Client: The target is an RNA polymerase sigma-70 region 2 domain-containing protein from Actinomycetes: MRGKDPGRLSARSNPTLKDRPMLMALAFRMVGSTHDAEDVVQETYARWYAMSPSARAGIKSATAWLVRVAGRICLDHLGSARVRREKYTGEWLP

The starting nanobody, numbered sequentially rather than by an antibody scheme, is: QVQLVESGGGLVQAGGTLKLSCAASGSTYNILAMAWYRQAPGKQRELVASINILDDTNYADSVKGRFTISKDNAENTLYLRMNSLKPEDTAVYYCKAEKYGRGGSYDYWGQGTQVTVSS

Structure prediction before any mutation:
């Protein structure tokens, strides 16, 4: 039985554990390091659990929210790394 | 840490239109959702509309079809377009932001802007 009832261990507001491997794969491909990817995923869930009940209730898809936030954290991470990159040939190629 | 300043209120005749703005400044990183509330004299403050980072919107039944919430992330500004205004829409309108931070989430409120609808 799905829904609010006892067949599941997670709270009503928790994202499913199924999303974690997908988020790790996304983060790893963006940041290139298992350590950094784990930090991205941990921060993503920390933000989910910090939301008020009313803000969480307004979210139509927990998976979509997690992907958007993890991607945003990855981009912020990459912006910091890019600032430290040396200019060598005058172009900024990946 | 985040400051919210509402504008665009005023006196308008019934059936009229107003567009409220809420300019956000300071540390706007990690805003999870924004909303408009209103409070009429002698009444409790009530939610009017909300919007989140995925652009999911929610409206009070009393304003559905007449009001539209939107945001401009480049300008850090939240809007409320109010059409077909009625005298019962008369209230002080407040902007709210919910921001992620240490220890959970925190609410930030603007000073409010008065909307008065005359018949």

Where does it sit?

Consultant: On a mostly helical surface between target Glu43 and Asp76. The binder's CDR1 reaches Arg47, Met51 and Asp76, CDR2 covers Lys60, Ala64, Trp65 and Arg68, and CDR3 lies along Glu43 to Ser52. All structures and changes in binding here are predicted, not measured.

Client: How do Leu32→Met, Tyr100→Asp and Gly104→Ile together affect the thermodynamic favourability of binding?

Consultant: It is predicted to fall steeply, and no reliable pose emerges. Originally, Leu32 in CDR1 rests against target Met51, while in CDR3 Tyr100 covers Glu43, Ala46, Arg47 and Ala50, and Gly104 grazes Ala50. Trading a broad ring for a short acid near Glu43 could be costly, but the substitutions can't be judged separately. The start remains the working design.

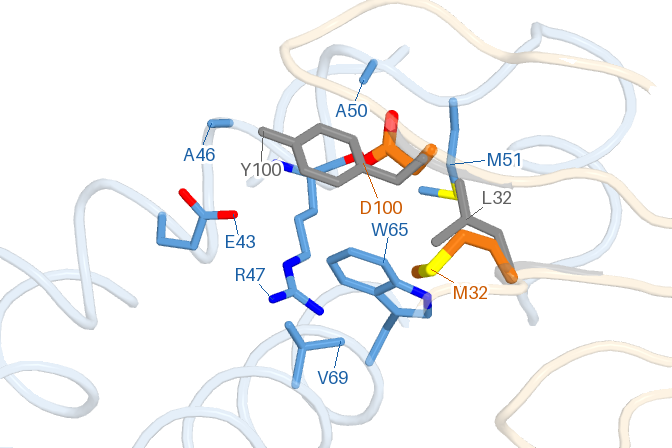
Tyr100→Asp and Leu32→Met overlaid on the earlier pose near target Glu43, Arg47 and Met51, with old side chains gray, new ones orange and target residues blue. Dashes in these pictures mark polar contacts in a single prediction; the text follows the consensus of the predictions, so the two can differ.

Client: True or false: the Ala33→Glu variant binds less tightly than the working design.

Consultant: True, far less tightly by prediction, so it is dropped. Ala33 in CDR1 only brushes target Ala55, and with glutamate the model finds no convincing complex. There may be little room there for a long, charged side chain.

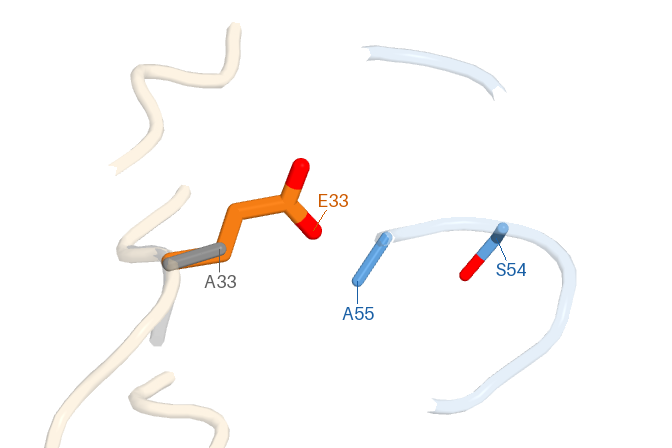
Ala33→Glu overlaid on the earlier pose beside target Ser54 and Ala55.

Client: Might Ser105→Asn make this a weaker binder?

Consultant: Yes, a weaker one in the model, so serine stays. This CDR3 serine lies against target Ala50 and hydrogen-bonds to its backbone. Asparagine keeps the touch but loses the bond, which probably explains the decline.

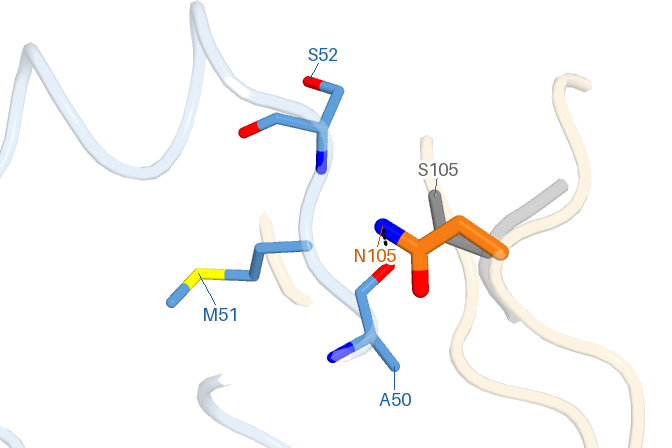
Ser105→Asn with target Ala50, Met51 and Ser52.

Client: Is binding lost with Asn30→Gly, Ile53→Leu and Ser105→Leu?

Consultant: Yes, predicted binding declines sharply, leaving no trustworthy pose, and none is kept. Asn30 in CDR1 hydrogen-bonds to target Arg47, as Ser105 does to the Ala50 backbone, and neither replacement has a side chain that can do so. Ile53 in CDR2 nestles against target Trp65 and Arg68, where leucine's different branching might fit less well. Any of these could contribute.

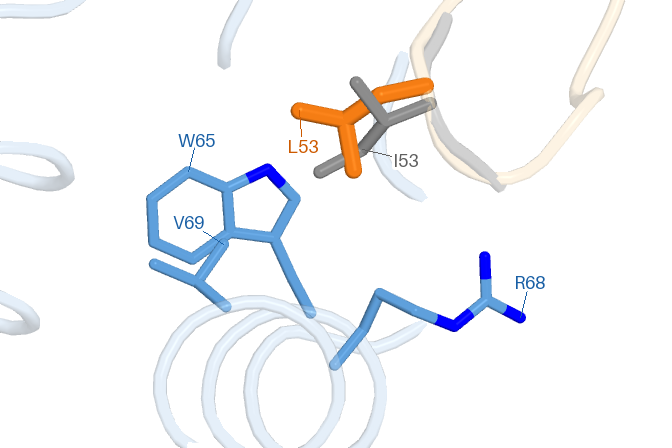
Ile53→Leu overlaid on the earlier pose by target Trp65, Arg68 and Val69.

Client: Can Tyr29→Ser, Leu54→Met and Gly101→Arg be regarded as beneficial for engaging the target?

Consultant: Yes, the set is predicted to be beneficial and becomes the working design. The contacts don't show why. In CDR1, Tyr29 gives up its hydrogen bond and packing with target Asp76, and serine merely skims Glu91. Met54 in CDR2 meets target Ala64, Trp65 and Arg68 just as leucine does, and position 101 in CDR3 has no lasting contact either way. No single substitution can take the credit.

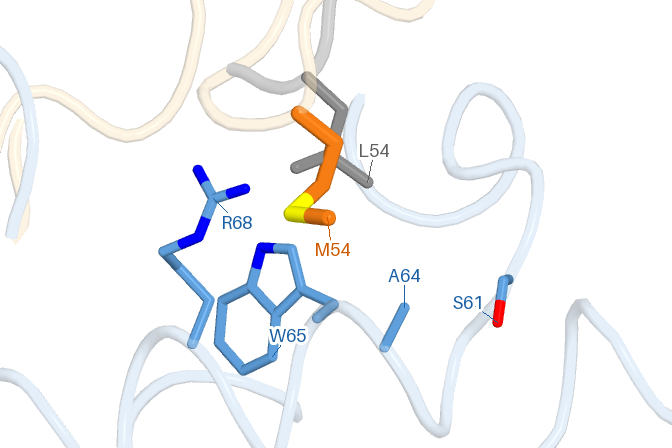
Leu54→Met among target Ser61, Ala64, Trp65 and Arg68.

Client: What's the effect of Ala33→Thr, Glu98→Arg and Gly104→Ser on binding?

Consultant: Negative, strongly so in the prediction, with no dependable pose. Glu98 in CDR3 hydrogen-bonds to both the side chain and backbone of target Ser52, and arginine would swap an acceptor for a longer donor. Ala33 and Gly104, lightly touching target Ala55 and Ala50 respectively, also grow, so the cause is unresolved. The working design stands.

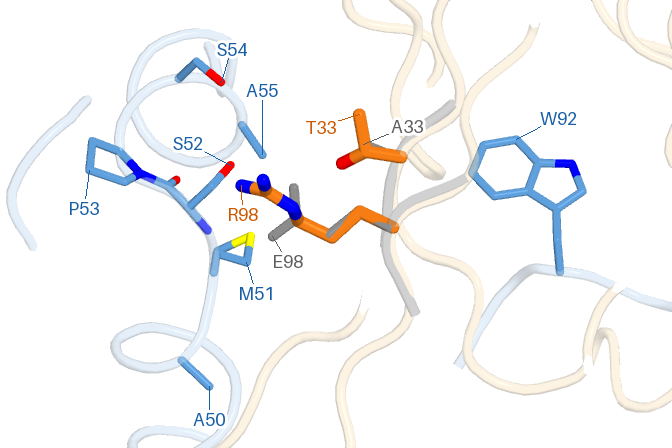
Glu98→Arg and Ala33→Thr overlaid on the earlier pose near target Ser52, Ala55 and Trp92.

Client: On this working design, how does Ser105→Asn affect the favourability of binding?

Consultant: Computed favourability goes down, and serine is retained. Again the hydrogen bond to the target's Ala50 backbone gives way to simple contact. The pose also shifts, and binder Ile31 and Glu98 lose their packing with target Trp92 and Ser52, respectively.

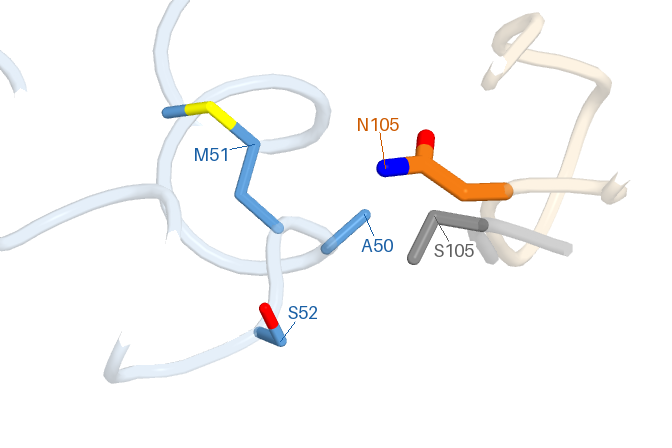
Ser105→Asn beside target Ala50, Met51 and Ser52.

Client: True or false: Ser105→Arg binds less tightly than the working design.

Consultant: False; it is predicted to bind more tightly, and it joins the working design. Arginine preserves the bond to the Ala50 backbone and also reaches target Ser52, so its length and donor groups seem to suit this spot.

The pose moves too, which may supply part of the gain. Binder Asn30 adds a hydrogen bond to target Asp76, Leu32 trades Met51 for Val69, and framework Leu47 meets Ser54. Binder Ile31 and Ile53 lose contact with Trp92 and Trp65, respectively.

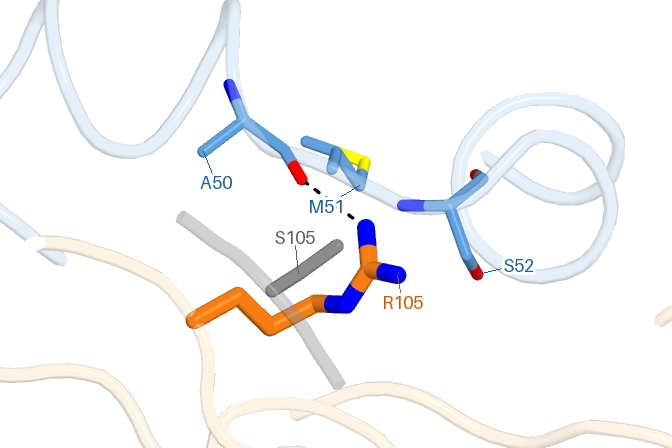
Ser105→Arg with target Ala50, Met51 and Ser52.

Client: Could you tell me whether Tyr100→Leu weakens the binder?

Consultant: Yes, it is modelled as much weaker, so tyrosine stays. The ring spans target Arg47, Ala50 and Met51, whereas leucine reaches only Arg47. In a shifted pose, binder Leu32 takes over Ala50 and Met51 but leaves Val69, while Asn30 loses Asp76 and Ile53 loses its packing with Arg68. The broad ring apparently helps hold the neighbouring loops in position.

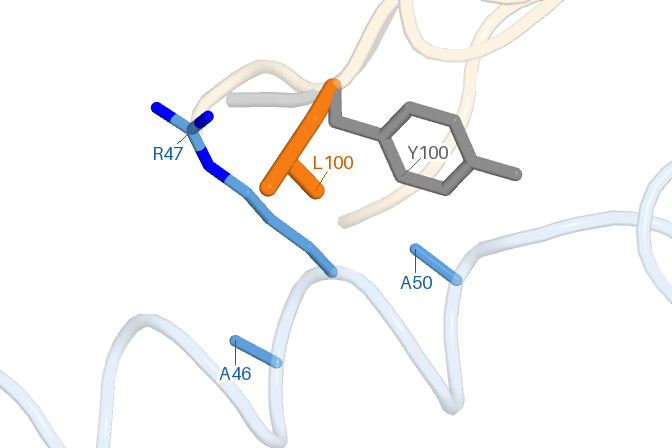
Tyr100→Leu by target Ala46, Arg47 and Ala50, with the old binder overlaid on the new pose.

Client: Is binding lost with Asp56→Ser?

Consultant: Yes, a large decline is expected, and the variant is set aside. Asp56 in CDR2 lies against target Ile59 and Lys60 and hydrogen-bonds to the Lys60 backbone. Serine touches Gly58 and bonds to its backbone instead. That seems a poor exchange, perhaps also because a negative charge suits the nearby lysine.

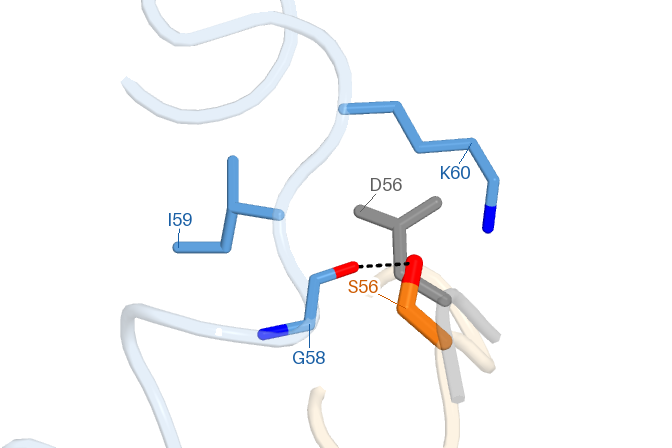
Asp56→Ser along target Gly58, Ile59 and Lys60.

Client: Would Leu32→Phe, Met54→Glu and Tyr100→Leu count as beneficial?

Consultant: No, they are predicted to be highly detrimental and aren't adopted. Leu32 sits among target Arg47, Trp65, Val69 and Arg72, but phenylalanine contacts Ala50 and Met51 instead. Glu54 loses Ala64 while forming salt bridges with Arg68 and Arg72. Leu100 misses Ala50 and Met51, and Asn30's hydrogen bonds disappear. Tyr100→Leu already does badly alone, so the other two are hard to judge, but the salt bridges don't rescue the combination.

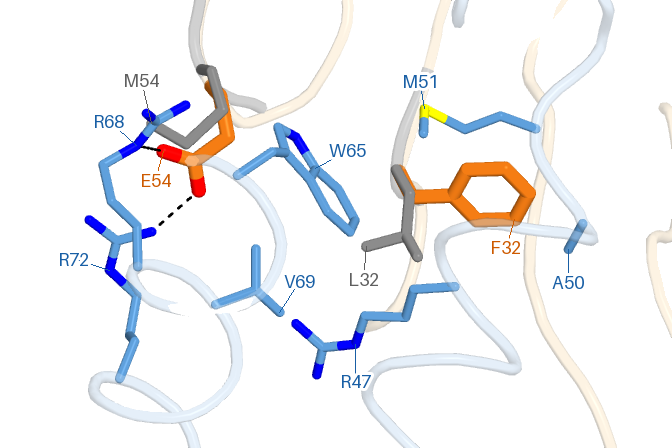
Met54→Glu and Leu32→Phe near target Met51, Trp65, Arg68 and Arg72, with the old binder overlaid on the new pose.

Client: And the effect of Asn30→Leu?

Consultant: Negative, by a wide predicted margin, so asparagine remains. Its amide can both accept and donate hydrogen bonds, and it links target Arg47 and Asp76. Leucine is similar in size but makes only glancing contact with those residues and Arg72. This charged patch appears to need a polar partner.

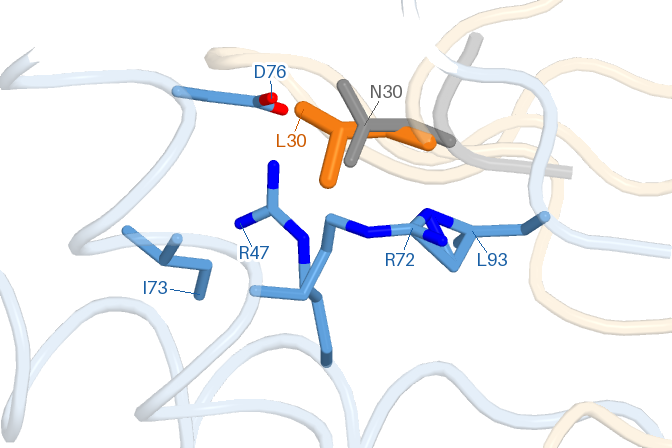
Asn30→Leu among target Arg47, Arg72 and Asp76.

Client: What happens to the favourability of binding with Leu32→Asp, Met54→Ile and Arg101→Lys?

Consultant: It goes down in the model, and the working design is unchanged. Asp32 forms a salt bridge with target Arg47 but gives up leucine's packing, Ile54 loses Ala64, and Lys101 lacks even arginine's faint contact with Glu43 and Arg47. Binder Asn30 also loses Asp76, and Tyr100 trades Met51 for Glu43. Lost nonpolar contact may outweigh the new charge pair, though no substitution is isolated.

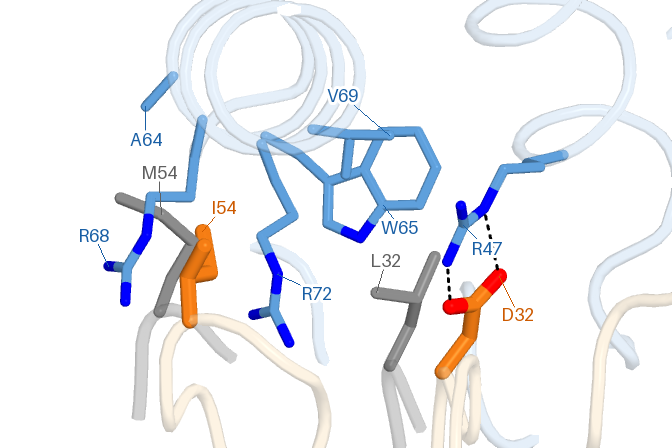
Met54→Ile and Leu32→Asp near target Arg47, Ala64, Trp65 and Arg68.

Client: True or false: Ala33→Val binds less tightly than the working design.

Consultant: True, according to the prediction, so alanine stays. Valine makes fuller contact with target Ala55, so the contacts alone don't explain the loss. Crowding would fit, since the variants with glutamate or threonine here also fare worse.

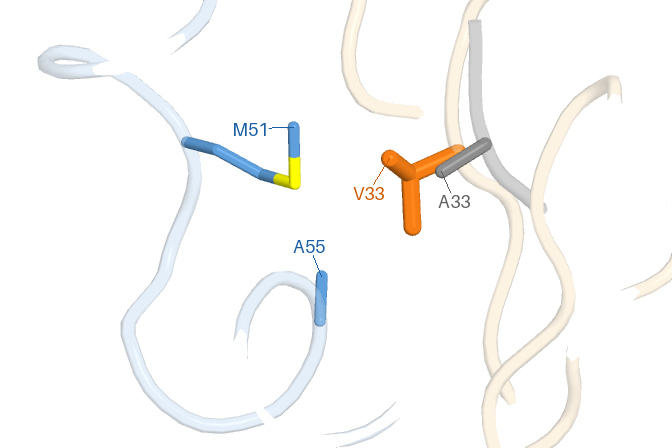
Ala33→Val next to target Met51 and Ala55.

Client: I wonder whether Arg105→Asp makes it a weaker binder.

Consultant: Yes, far weaker as computed, with no credible pose, so arginine is kept. Arg105 bonds to the target's Ala50 backbone and lies against Ser52. Aspartate is short and cannot donate a hydrogen bond to a backbone carbonyl, which plausibly removes that anchor.

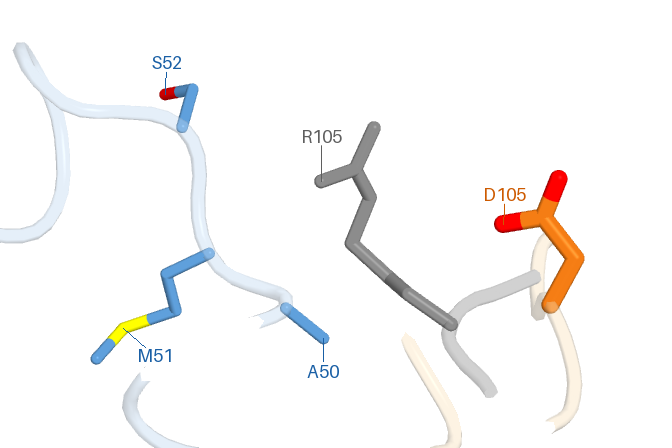
Arg105→Asp by target Ala50, Met51 and Ser52.

Client: Is binding lost with Asp56→Val?

Consultant: Yes, predicted binding drops heavily, and aspartate stays. Valine touches only target Gly58, forfeiting Ile59 and the Lys60 backbone bond. Binder Leu47 also leaves Ser54, although Asn52 gains a bond to the Ala55 backbone. As with serine, losing Lys60 looks like the main cost.

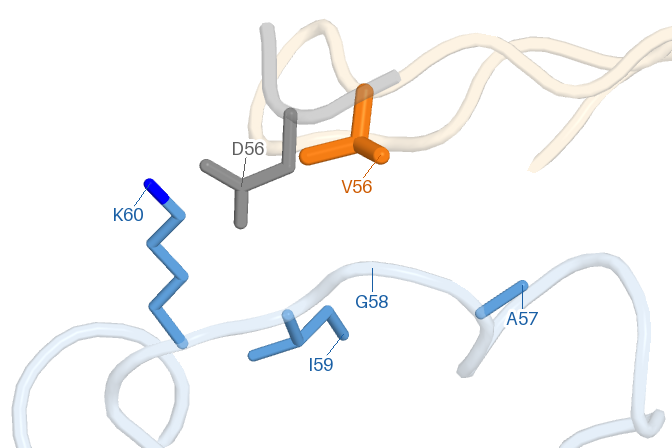
Asp56→Val along target Ala57, Gly58, Ile59 and Lys60.

Client: Which design comes out best overall?

Consultant: The one carrying Tyr29→Ser, Leu54→Met, Gly101→Arg and Ser105→Arg. It is predicted to bind far better than the start, with moderate confidence in the modelled interface.

Its sequence is: QVQLVESGGGLVQAGGTLKLSCAASGSTSNILAMAWYRQAPGKQRELVASINIMDDTNYADSVKGRFTISKDNAENTLYLRMNSLKPEDTAVYYCKAEKYRRGGRYDYWGQGTQVTVSS

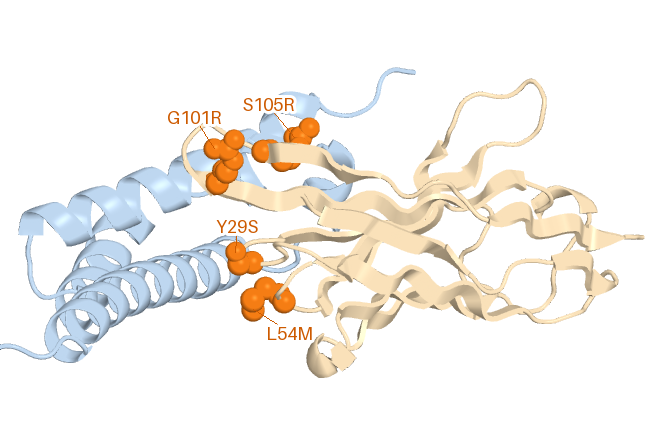
The final complex, with the target pale blue, the binder pale orange and side chains that differ from the start as orange spheres.

Client: So what does this target want from a binder?

Consultant: The predictions favor an amide at binder position 30, linking target Arg47 and Asp76, and an acid at 56, holding the Lys60 backbone. They favor a broad aromatic ring at 100, over Arg47, Ala50 and Met51, and a long hydrogen-bond donor at 105, reaching the Ala50 backbone and Ser52. Less certainly, since these positions change only in combinations, they favor nonpolar Leu32, Ile53 and Met54 against the helix bearing Trp65 and Arg68, and Glu98 bonding to Ser52.

They argue against enlarging Ala33, putting leucine at 30 or 100, replacing Asp56 with serine or valine, or placing asparagine or aspartate at 105. New salt bridges to the target's arginines bring no predicted net gain in the variants that also give up existing packing and hydrogen bonds.